The target is a helix-turn-helix protein from the Terrabacteria group, possibly one domain of a longer chain.

Target sequence: MNWKEAKKIIASDPEVAQALKENEVEYKIIMQVLNARLEKKMTQKDLAVLANTQQANIARLESGKSNPSVNFLSKVAKGLGKKLEIRFV

Starting nanobody, numbered sequentially along the chain: DVQLQESGGGLVQAGGSLRLSCAASGSNVIIIGMGWWRQAPGKEREFVARIYIFNLKRLADSVKGRFTISIDSAENTLALQMNRLKPEDTAVYYCFAQSSREYWGQGTQVTVSS

Predicted starting complex, target first:
Amino acid sequence: MNWKEAKKIIASDPEVAQALKENEVEYKIIMQVLNARLEKKMTQKDLAVLANTQQANIARLESGKSNPSVNFLSKVAKGLGKKLEIRFV
Amino acid sequence: DVQLQESGGGLVQAGGSLRLSCAASGSNVIIIGMGWWRQAPGKEREFVARIYIFNLKRLADSVKGRFTISIDSAENTLALQMNRLKPEDTAVYYCFAQSSREYWGQGTQVTVSS
Repeated sequence: MNWKEAKKIIASDPEVAQALKENEVEYKIIMQVLNARLEKKMTQKDLAVLANTQQANIARLESGKSNPSVNFLSKVAKGLGKKLEIRFV
Repeated sequence: DVQLQESGGGLVQAGGSLRLSCAASGSNVIIIGMGWWRQAPGKEREFVARIYIFNLKRLADSVKGRFTISIDSAENTLALQMNRLKPEDTAVYYCFAQSSREYWGQGTQVTVSS
């Protein structure tokens, strides 16, 4: 499931649509992390070990309750075996 | 393919509490949310509560302040804490999991006696 598909489903719930609109970039990042982790069959703890961080930090990221730093996202990407790329479009 | 296993239903006196659980299994489908619907005898299924993976929650007005929904996204395990139960809460409670489509459990009976 990509972000476009997830967004369409979540946005159909009007009580959460405003939070989605206000935080779309963050939720798009979270969806990419979740998809990559689940594709590799990792638990949050597995990813935390590989990213050299605590499970609680992965859980907070994926719950949408953090404002992750670029450095933290880079560590997560490395733990997923990926490179972080940011584009201004 | 998602399989849902519900537990925690039963008989409880009015004013009491009950905790429902729903475990999702099936490793090849991305689940972005989970929730509960209920069906009382002779009535249509009605929405109870939903939580998305971003901790975005929605509860029906009839259960706000009494029910709490939570999910462990790493384990795909859903919980519904039901407090101050009323006879009107008596129903079969169905777990669902949201992906590109909805998957449903078999339901668990909750009976609230006066």

All structures and binding outcomes here are computed predictions, and none comes from an experiment.

## Ile32→Tyr and Tyr52→Leu

The first mutant combines Ile32→Tyr in the binder's CDR1 with Tyr52→Leu in CDR2, and scores far below the starting sequence. In the parent, Ile32 lies against target Met1, Ala6, Ile9 and Met31, while Tyr52 covers target Ile10, Asp13 and Val16. The mutant has no reliable predicted placement. A ring may crowd the first site, or leucine may underfill the second, but the effects cannot be separated.

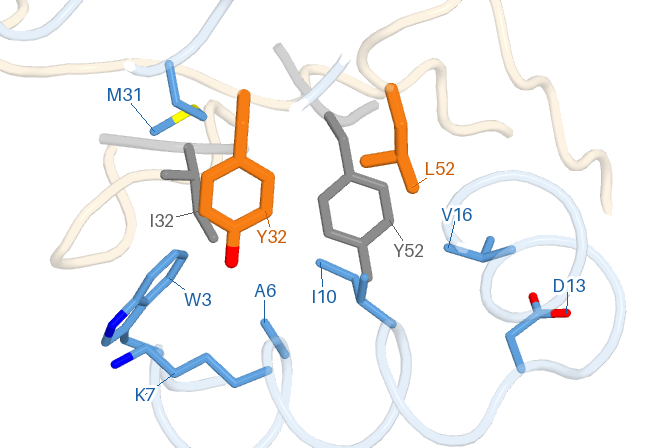
Ile32→Tyr and Tyr52→Leu near target Ala6, Ile10, Asp13 and Met31, with old side chains gray, new ones orange and target residues blue. Only one of the repeated predictions is pictured each time, with dashes for its possible hydrogen bonds; the text goes by what most predictions agree on, which may be fewer bonds.

## Ile32→Val

With Ile32→Val alone, the mutant scores about level with the parent sequence. Valine keeps target Met1, Ala6 and Ile9 and trades Met31 for Ile10. This hydrophobic patch appears to accept either compact, β-branched side chain. With nothing gained, Ile32 stays.

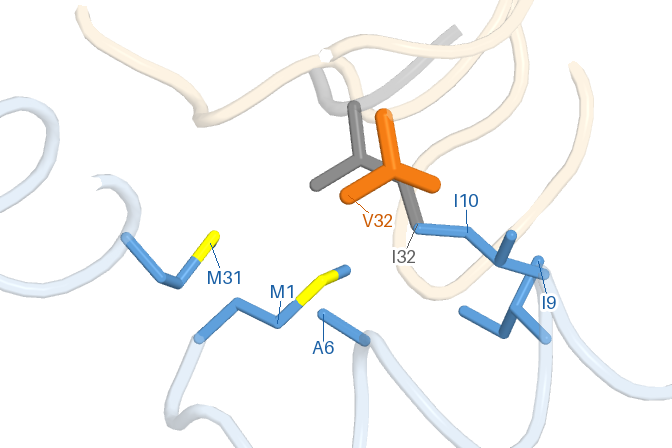
Ile32→Val among target Met1, Ala6, Ile9, Ile10 and Met31.

## Ile30→Tyr and Ser99→Ile

Pairing Ile30→Tyr in CDR1 with Ser99→Ile in CDR3 gives a mutant that scores far below the parent sequence. Binder Ile30 rests on Met31 and Leu38 along a target helix, whereas Ser99 only grazes target Met1 and Ile9. Both replacements add bulk, and the complex can no longer be modelled with confidence. Either could be responsible.

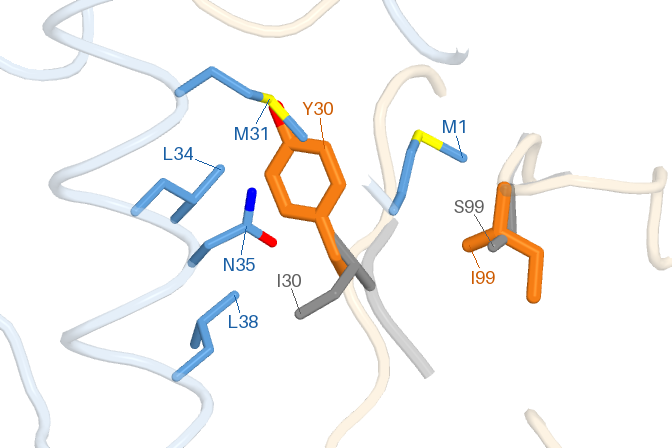
Ile30→Tyr and Ser99→Ile overlaid on the parent's pose, with target Met1, Met31, Leu34 and Leu38.

## Ile32→Met

Ile32→Met scores far below the parent sequence. No dependable pose emerges to replace the packing of Ile32 on target Met1, Ala6, Ile9 and Met31. Methionine is hydrophobic too, but longer, unbranched and more flexible. Since valine is tolerated, I infer that this site cares about compact shape as well as hydrophobicity.

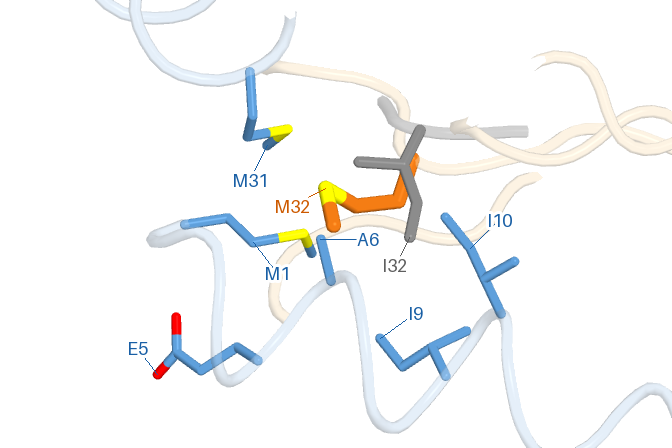
Ile32→Met overlaid on the parent's pose, with target Met1, Ala6, Ile9 and Met31.

## Ile30→Leu

The CDR1 change Ile30→Leu scores above the parent sequence. Leucine retains the contacts with target Met31 and Leu38 and adds Leu34, which lies between them on the same helical face. Moving the branch one carbon farther from the backbone probably lets the same volume fit this nonpolar stripe more closely. This mutant becomes the parent sequence.

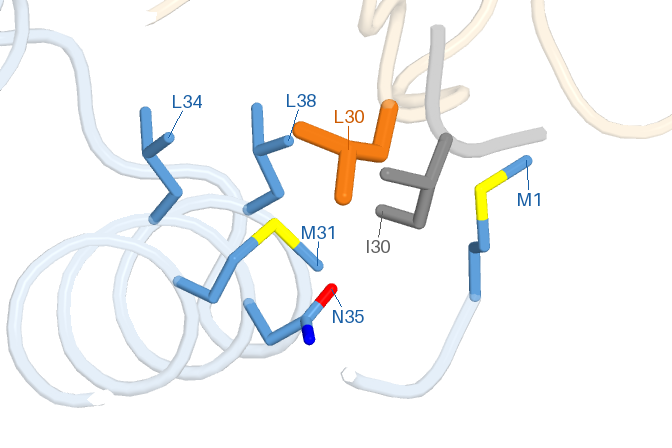
Ile30→Leu beside target Met31, Leu34, Asn35 and Leu38.

## Ile53→Leu and Arg58→Thr

Two CDR2 changes, Ile53→Leu and Arg58→Thr, together score above the parent sequence. Binder residue 53 shifts its contact from target Met31 to Leu34. At position 58, arginine's salt bridge to target Glu15 is given up, but threonine still touches Glu15 and both packs against and hydrogen-bonds to Asp13.

A short hydroxyl side chain may suit this acidic loop, making a polar contact with less flexibility to lose. The gain belongs to the pair, however, and both changes are carried forward.

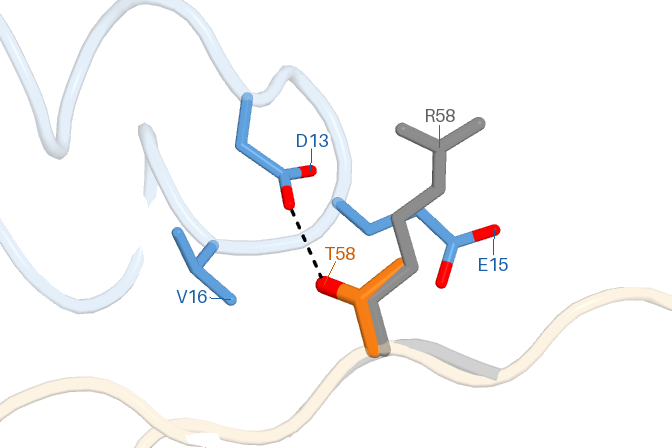
Arg58→Thr next to target Asp13, Glu15 and Val16.

## Phe54→Leu and Asn55→Tyr

The mutant carrying Phe54→Leu and Asn55→Tyr, both in CDR2, scores far below the parent sequence. Phe54 sits in a hydrophobic cluster of target Trp3, Ile10, Leu20, Tyr27, Ile30 and Met31. Asn55 touches target Lys65 and makes a main-chain hydrogen bond with the backbone of Ser63. Shrinking one residue while enlarging its neighbor could disturb both arrangements, though the predicted placement is too uncertain to show how.

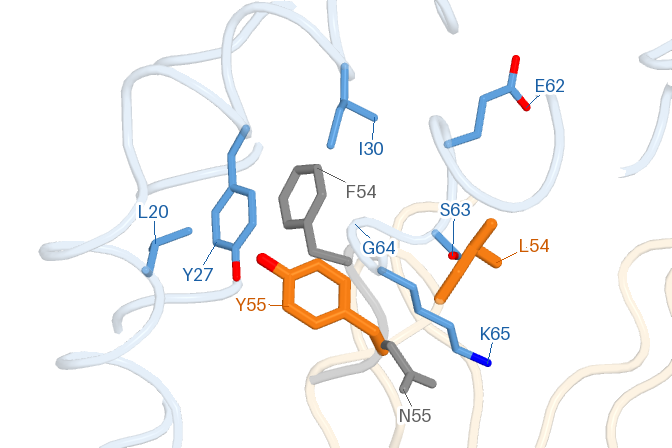
Phe54→Leu and Asn55→Tyr overlaid on the parent's pose, with target Leu20, Tyr27, Ile30, Ser63 and Lys65.

## Leu56→Ile

Leu56→Ile, in CDR2, scores far below the parent sequence. Locally little seems amiss: isoleucine keeps leucine's contacts with target Val16 and Tyr27 and adds Glu15, while binder Ile32 picks up target Ile10.

The losses lie nearby. Binder Tyr52 loses its hydrogen bond to target Asp13, Thr58 leaves Glu15, and framework Lys64 loses its salt bridge to that same glutamate. Branching close to the backbone may shift CDR2 enough to loosen this polar network.

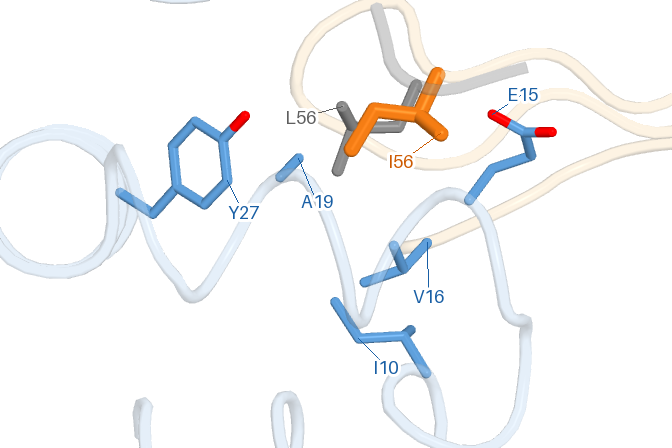
Leu56→Ile with target Glu15, Val16, Ala19 and Tyr27.

## Leu30→Ile and Tyr52→Asn

Combining the reversion Leu30→Ile with Tyr52→Asn scores far below the parent sequence, and leaves no trustworthy pose. The reversion removes the leucine that spans target Met31, Leu34 and Leu38. Asparagine can form hydrogen bonds, but lacks the ring that covers target Ile10 and Val16 beside Asp13. Because the starting design docks with isoleucine at position 30, I suspect position 52 more.

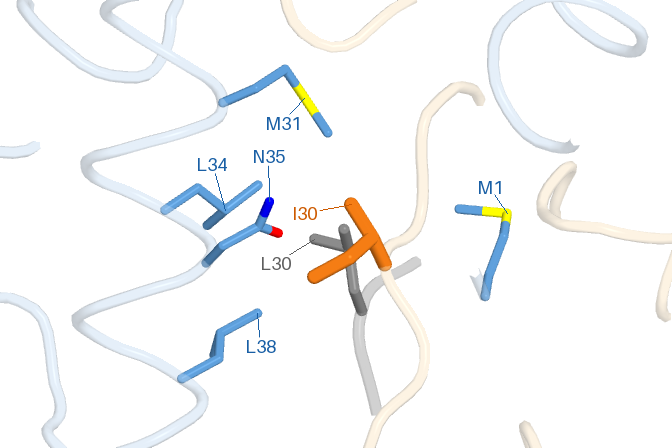
Leu30→Ile beside target Met31, Leu34 and Leu38.

## Asn55→Leu and Ser100→Tyr

Asn55→Leu in CDR2 with Ser100→Tyr in CDR3 scores far below the parent sequence. Leu55 lies on target Tyr27 and Gly64, without asparagine's Lys65 contact or the backbone bond to Ser63. Tyr100 merely brushes target Met1 and Glu5, little more than serine does.

Elsewhere, binder Tyr52 gains target Ile9 but loses Asp13, hydrogen bond included; Leu53 gains Ile10 and Tyr27; and Leu30 loses Met31. The interface seems to slip, with new nonpolar contacts failing to compensate, but neither change is isolated.

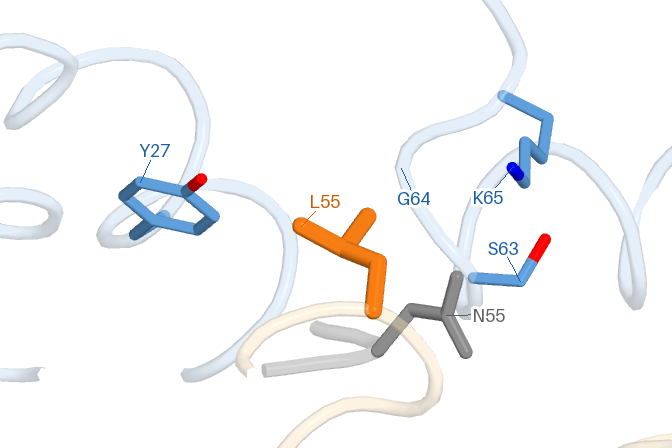
Asn55→Leu near target Tyr27, Ser63, Gly64 and Lys65.

## Tyr52→Leu

On its own, Tyr52→Leu scores far below the parent sequence, with no convincing placement on the target. Tyrosine offers a flat surface to target Ile10 and Val16 and a hydrogen bond to Asp13. Leucine has neither the ring nor a polar group, so hydrophobicity alone appears insufficient. This change could also have been enough to undo the first mutant.

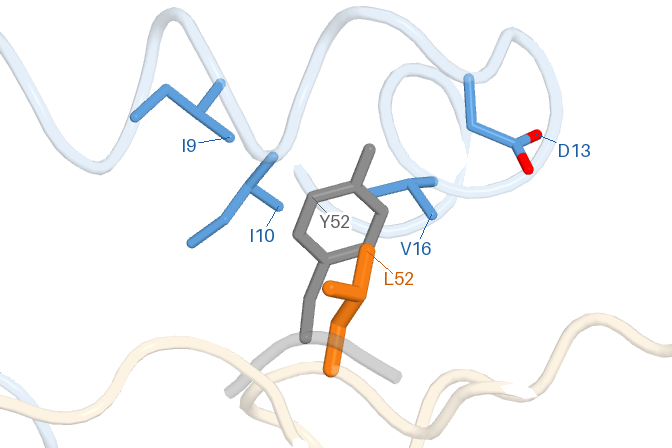
Tyr52→Leu with target Ile9, Ile10, Asp13 and Val16.

## Arg50→Lys and Tyr52→Thr

The CDR2 pair Arg50→Lys and Tyr52→Thr scores far below the parent sequence. Both original residues engage target Asp13, arginine by a salt bridge and tyrosine by a hydrogen bond. Lysine preserves the charge and threonine a hydroxyl, yet no firm pose results. Reach and geometry probably matter, although losing the ring might explain the result without any fault in lysine.

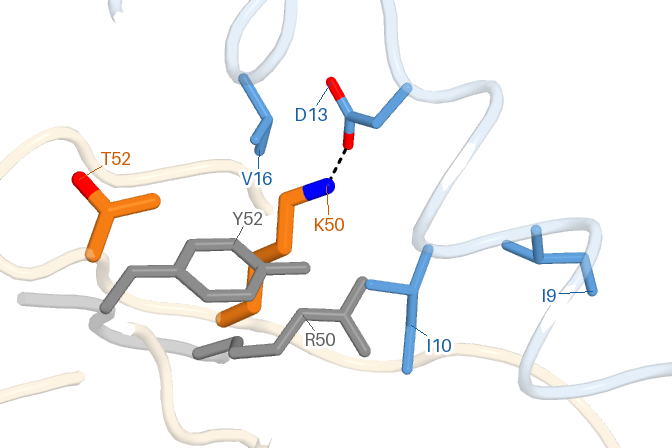
Arg50→Lys and Tyr52→Thr near target Ile9, Ile10, Asp13 and Val16.

## Leu56→Tyr

With Leu56→Tyr, the mutant scores far below the parent sequence. Tyrosine keeps target Val16 and Tyr27, reaches Ala19 and hydrogen-bonds to Tyr27. Meanwhile binder Tyr52 loses its bond to target Asp13, Asn55 its backbone bond to Ser63, and Thr58 its contact with Glu15. As with isoleucine here, local gains come with losses around them, suggesting that leucine's shape lets the rest of CDR2 seat properly.

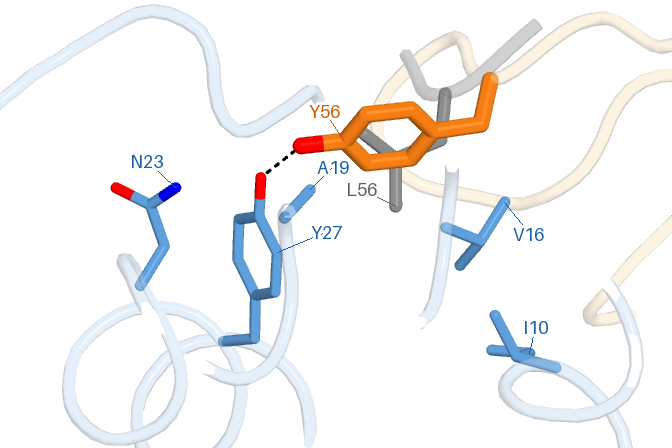
Leu56→Tyr among target Val16, Ala19, Asn23 and Tyr27.

## Asn28→Tyr and Tyr52→Trp

Asn28→Tyr in CDR1 together with Tyr52→Trp in CDR2 scores above the parent sequence. Where asparagine only skims target Leu38 and Lys41, Tyr28 packs against both, reaches Met42 and hydrogen-bonds to the Lys41 backbone. Trp52 preserves the contacts with target Ile10, Asp13 and Val16, including the hydrogen bond, and extends to Ile9.

Each ring combines a broad surface with a hydrogen-bond donor, which plausibly suits these places where nonpolar and polar groups meet. Their shares of the gain are unknown, and both enter the parent sequence.

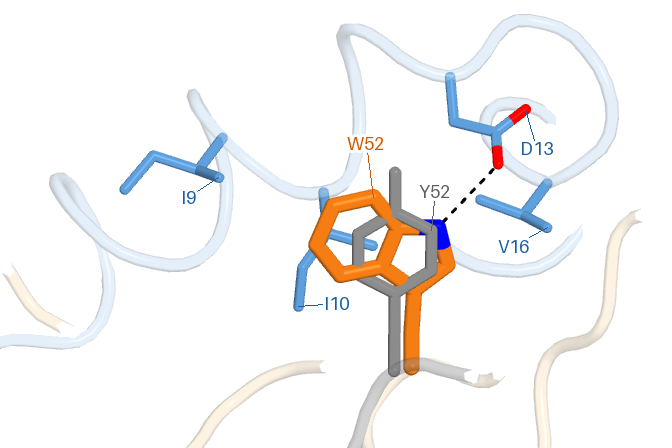
Tyr52→Trp against target Ile9, Ile10, Asp13 and Val16.

## Arg50→His and Ser99→Pro

Arg50→His in CDR2 plus Ser99→Pro in CDR3 scores far below the parent sequence, and the docking becomes uncertain. Histidine is shorter than arginine and mostly neutral, so it is unlikely to sustain the salt bridge to target Asp13. Ser99 has only glancing contact with target Met1 and Ile9, but proline could reshape the CDR3 backbone. Either explanation remains possible.

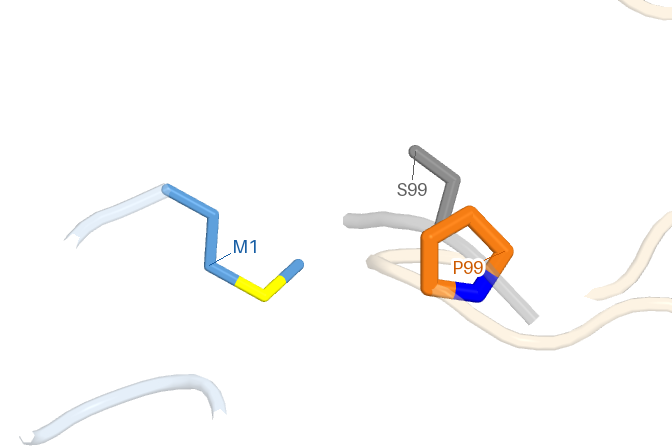
Ser99→Pro overlaid on the parent's pose, near target Met1.

## Phe54→Leu and Ser100→Arg

When Phe54→Leu is paired with Ser100→Arg, the mutant scores below the parent sequence. Leu54 keeps target Tyr27 and Ile30 but exchanges Trp3 and Leu20 for Glu26 and Gly64, apparently filling less of the hydrophobic cluster. Arg100 turns serine's faint contact with target Met1 into packing and adds a salt bridge to Glu5. Framework Ala74 loses its backbone hydrogen bond to target Gln44. The new charge pair seems not to offset these losses, though its own effect is untested.

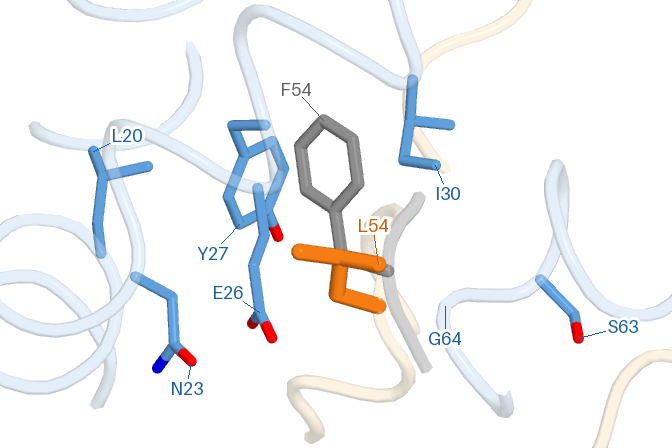
Phe54→Leu with target Leu20, Glu26, Tyr27, Ile30 and Gly64.

## Leu30→Ile

The reversion Leu30→Ile, now made alone, scores below the parent sequence. Here isoleucine touches the same target residues as leucine, Met31, Leu34 and Leu38. Nearby binder Tyr28, however, loses target Met42 and its hydrogen bond to the Lys41 backbone. Leucine wins this comparison in both backgrounds, probably because its shape seats CDR1 better along the helix.

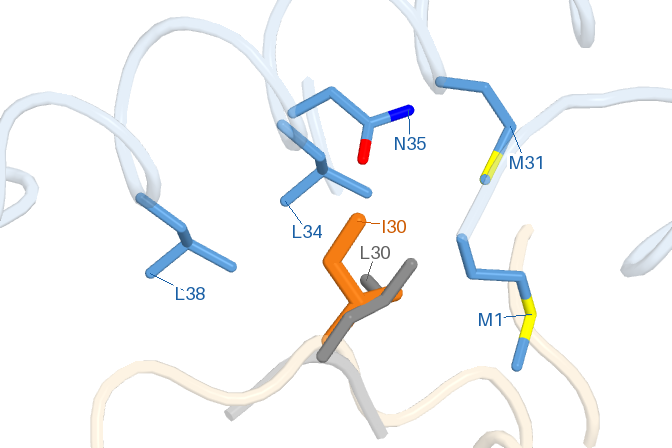
Leu30→Ile alongside target Met31, Leu34, Asn35 and Leu38.

## Trp52→Phe

Trp52→Phe scores below the parent sequence. Phenylalanine holds target Ile9, Ile10 and Asp13, but loses Val16 and cannot donate the hydrogen bond to Asp13. Farther away, binder Tyr28 loses target Met42, Phe54 loses Leu20, and Ala74 loses its bond to Gln44, while binder Asp61 comes close to the like-charged target Glu15. The drop is milder than with leucine in an earlier parent, suggesting that a ring supports the pose and a donor improves it.

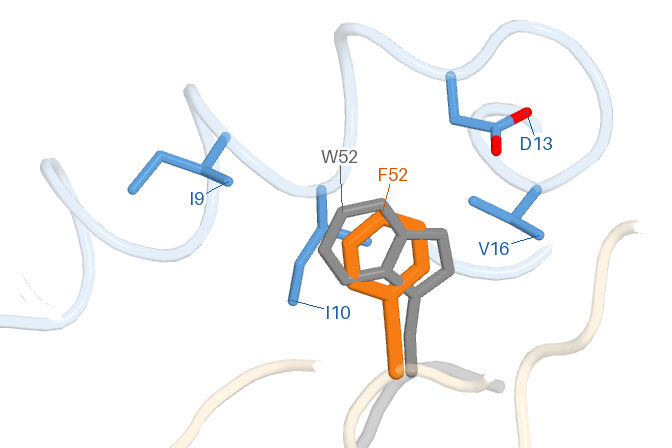
Trp52→Phe beside target Ile9, Ile10, Asp13 and Val16.

## The resulting design

The best design carries Asn28→Tyr, Ile30→Leu, Tyr52→Trp, Ile53→Leu and Arg58→Thr. It scores far above the starting sequence, and its interface is predicted with confidence.

Final sequence: DVQLQESGGGLVQAGGSLRLSCAASGSYVLIIGMGWWRQAPGKEREFVARIWLFNLKTLADSVKGRFTISIDSAENTLALQMNRLKPEDTAVYYCFAQSSREYWGQGTQVTVSS

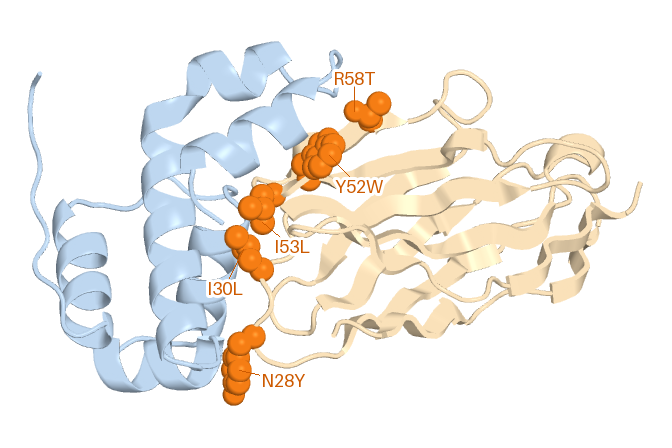
The whole final complex, with the target pale blue, the binder pale orange and side chains that differ from the start as orange spheres.

## What this target wants

The predictions favor closely fitted hydrophobic side chains from CDR1 and CDR2. Binder position 32 should be compact and β-branched, isoleucine or valine, against target Met1, Ala6 and Ile9. Leucine is preferred at position 30, along target Met31, Leu34 and Leu38, and at 56, against Val16. The best design also places Leu53 on target Leu34, Phe54 among Trp3, Leu20, Tyr27 and Ile30, and Tyr28 by Leu38, Lys41 and Met42, although those choices are tested only in pairs.

Position 52 appears to need an aromatic hydrogen-bond donor, tryptophan or tyrosine, covering target Ile10 and Val16 while bonding to Asp13. Around it, the favored models engage the acidic loop through binder Arg50 and Thr58 at Asp13 and Lys64 at Glu15, and keep the backbone bonds from binder Asn55 to target Ser63 and from Ala74 to Gln44. CDR3 contributes little beyond Gln98 on target Ile9.

The predictions argue against nonaromatic residues at binder position 52, methionine at 32, and isoleucine or tyrosine at 56. Even an exchange between leucine and isoleucine can matter on this surface, and extra local contacts are a poor trade when they cost the polar bonds around Asp13 and Glu15.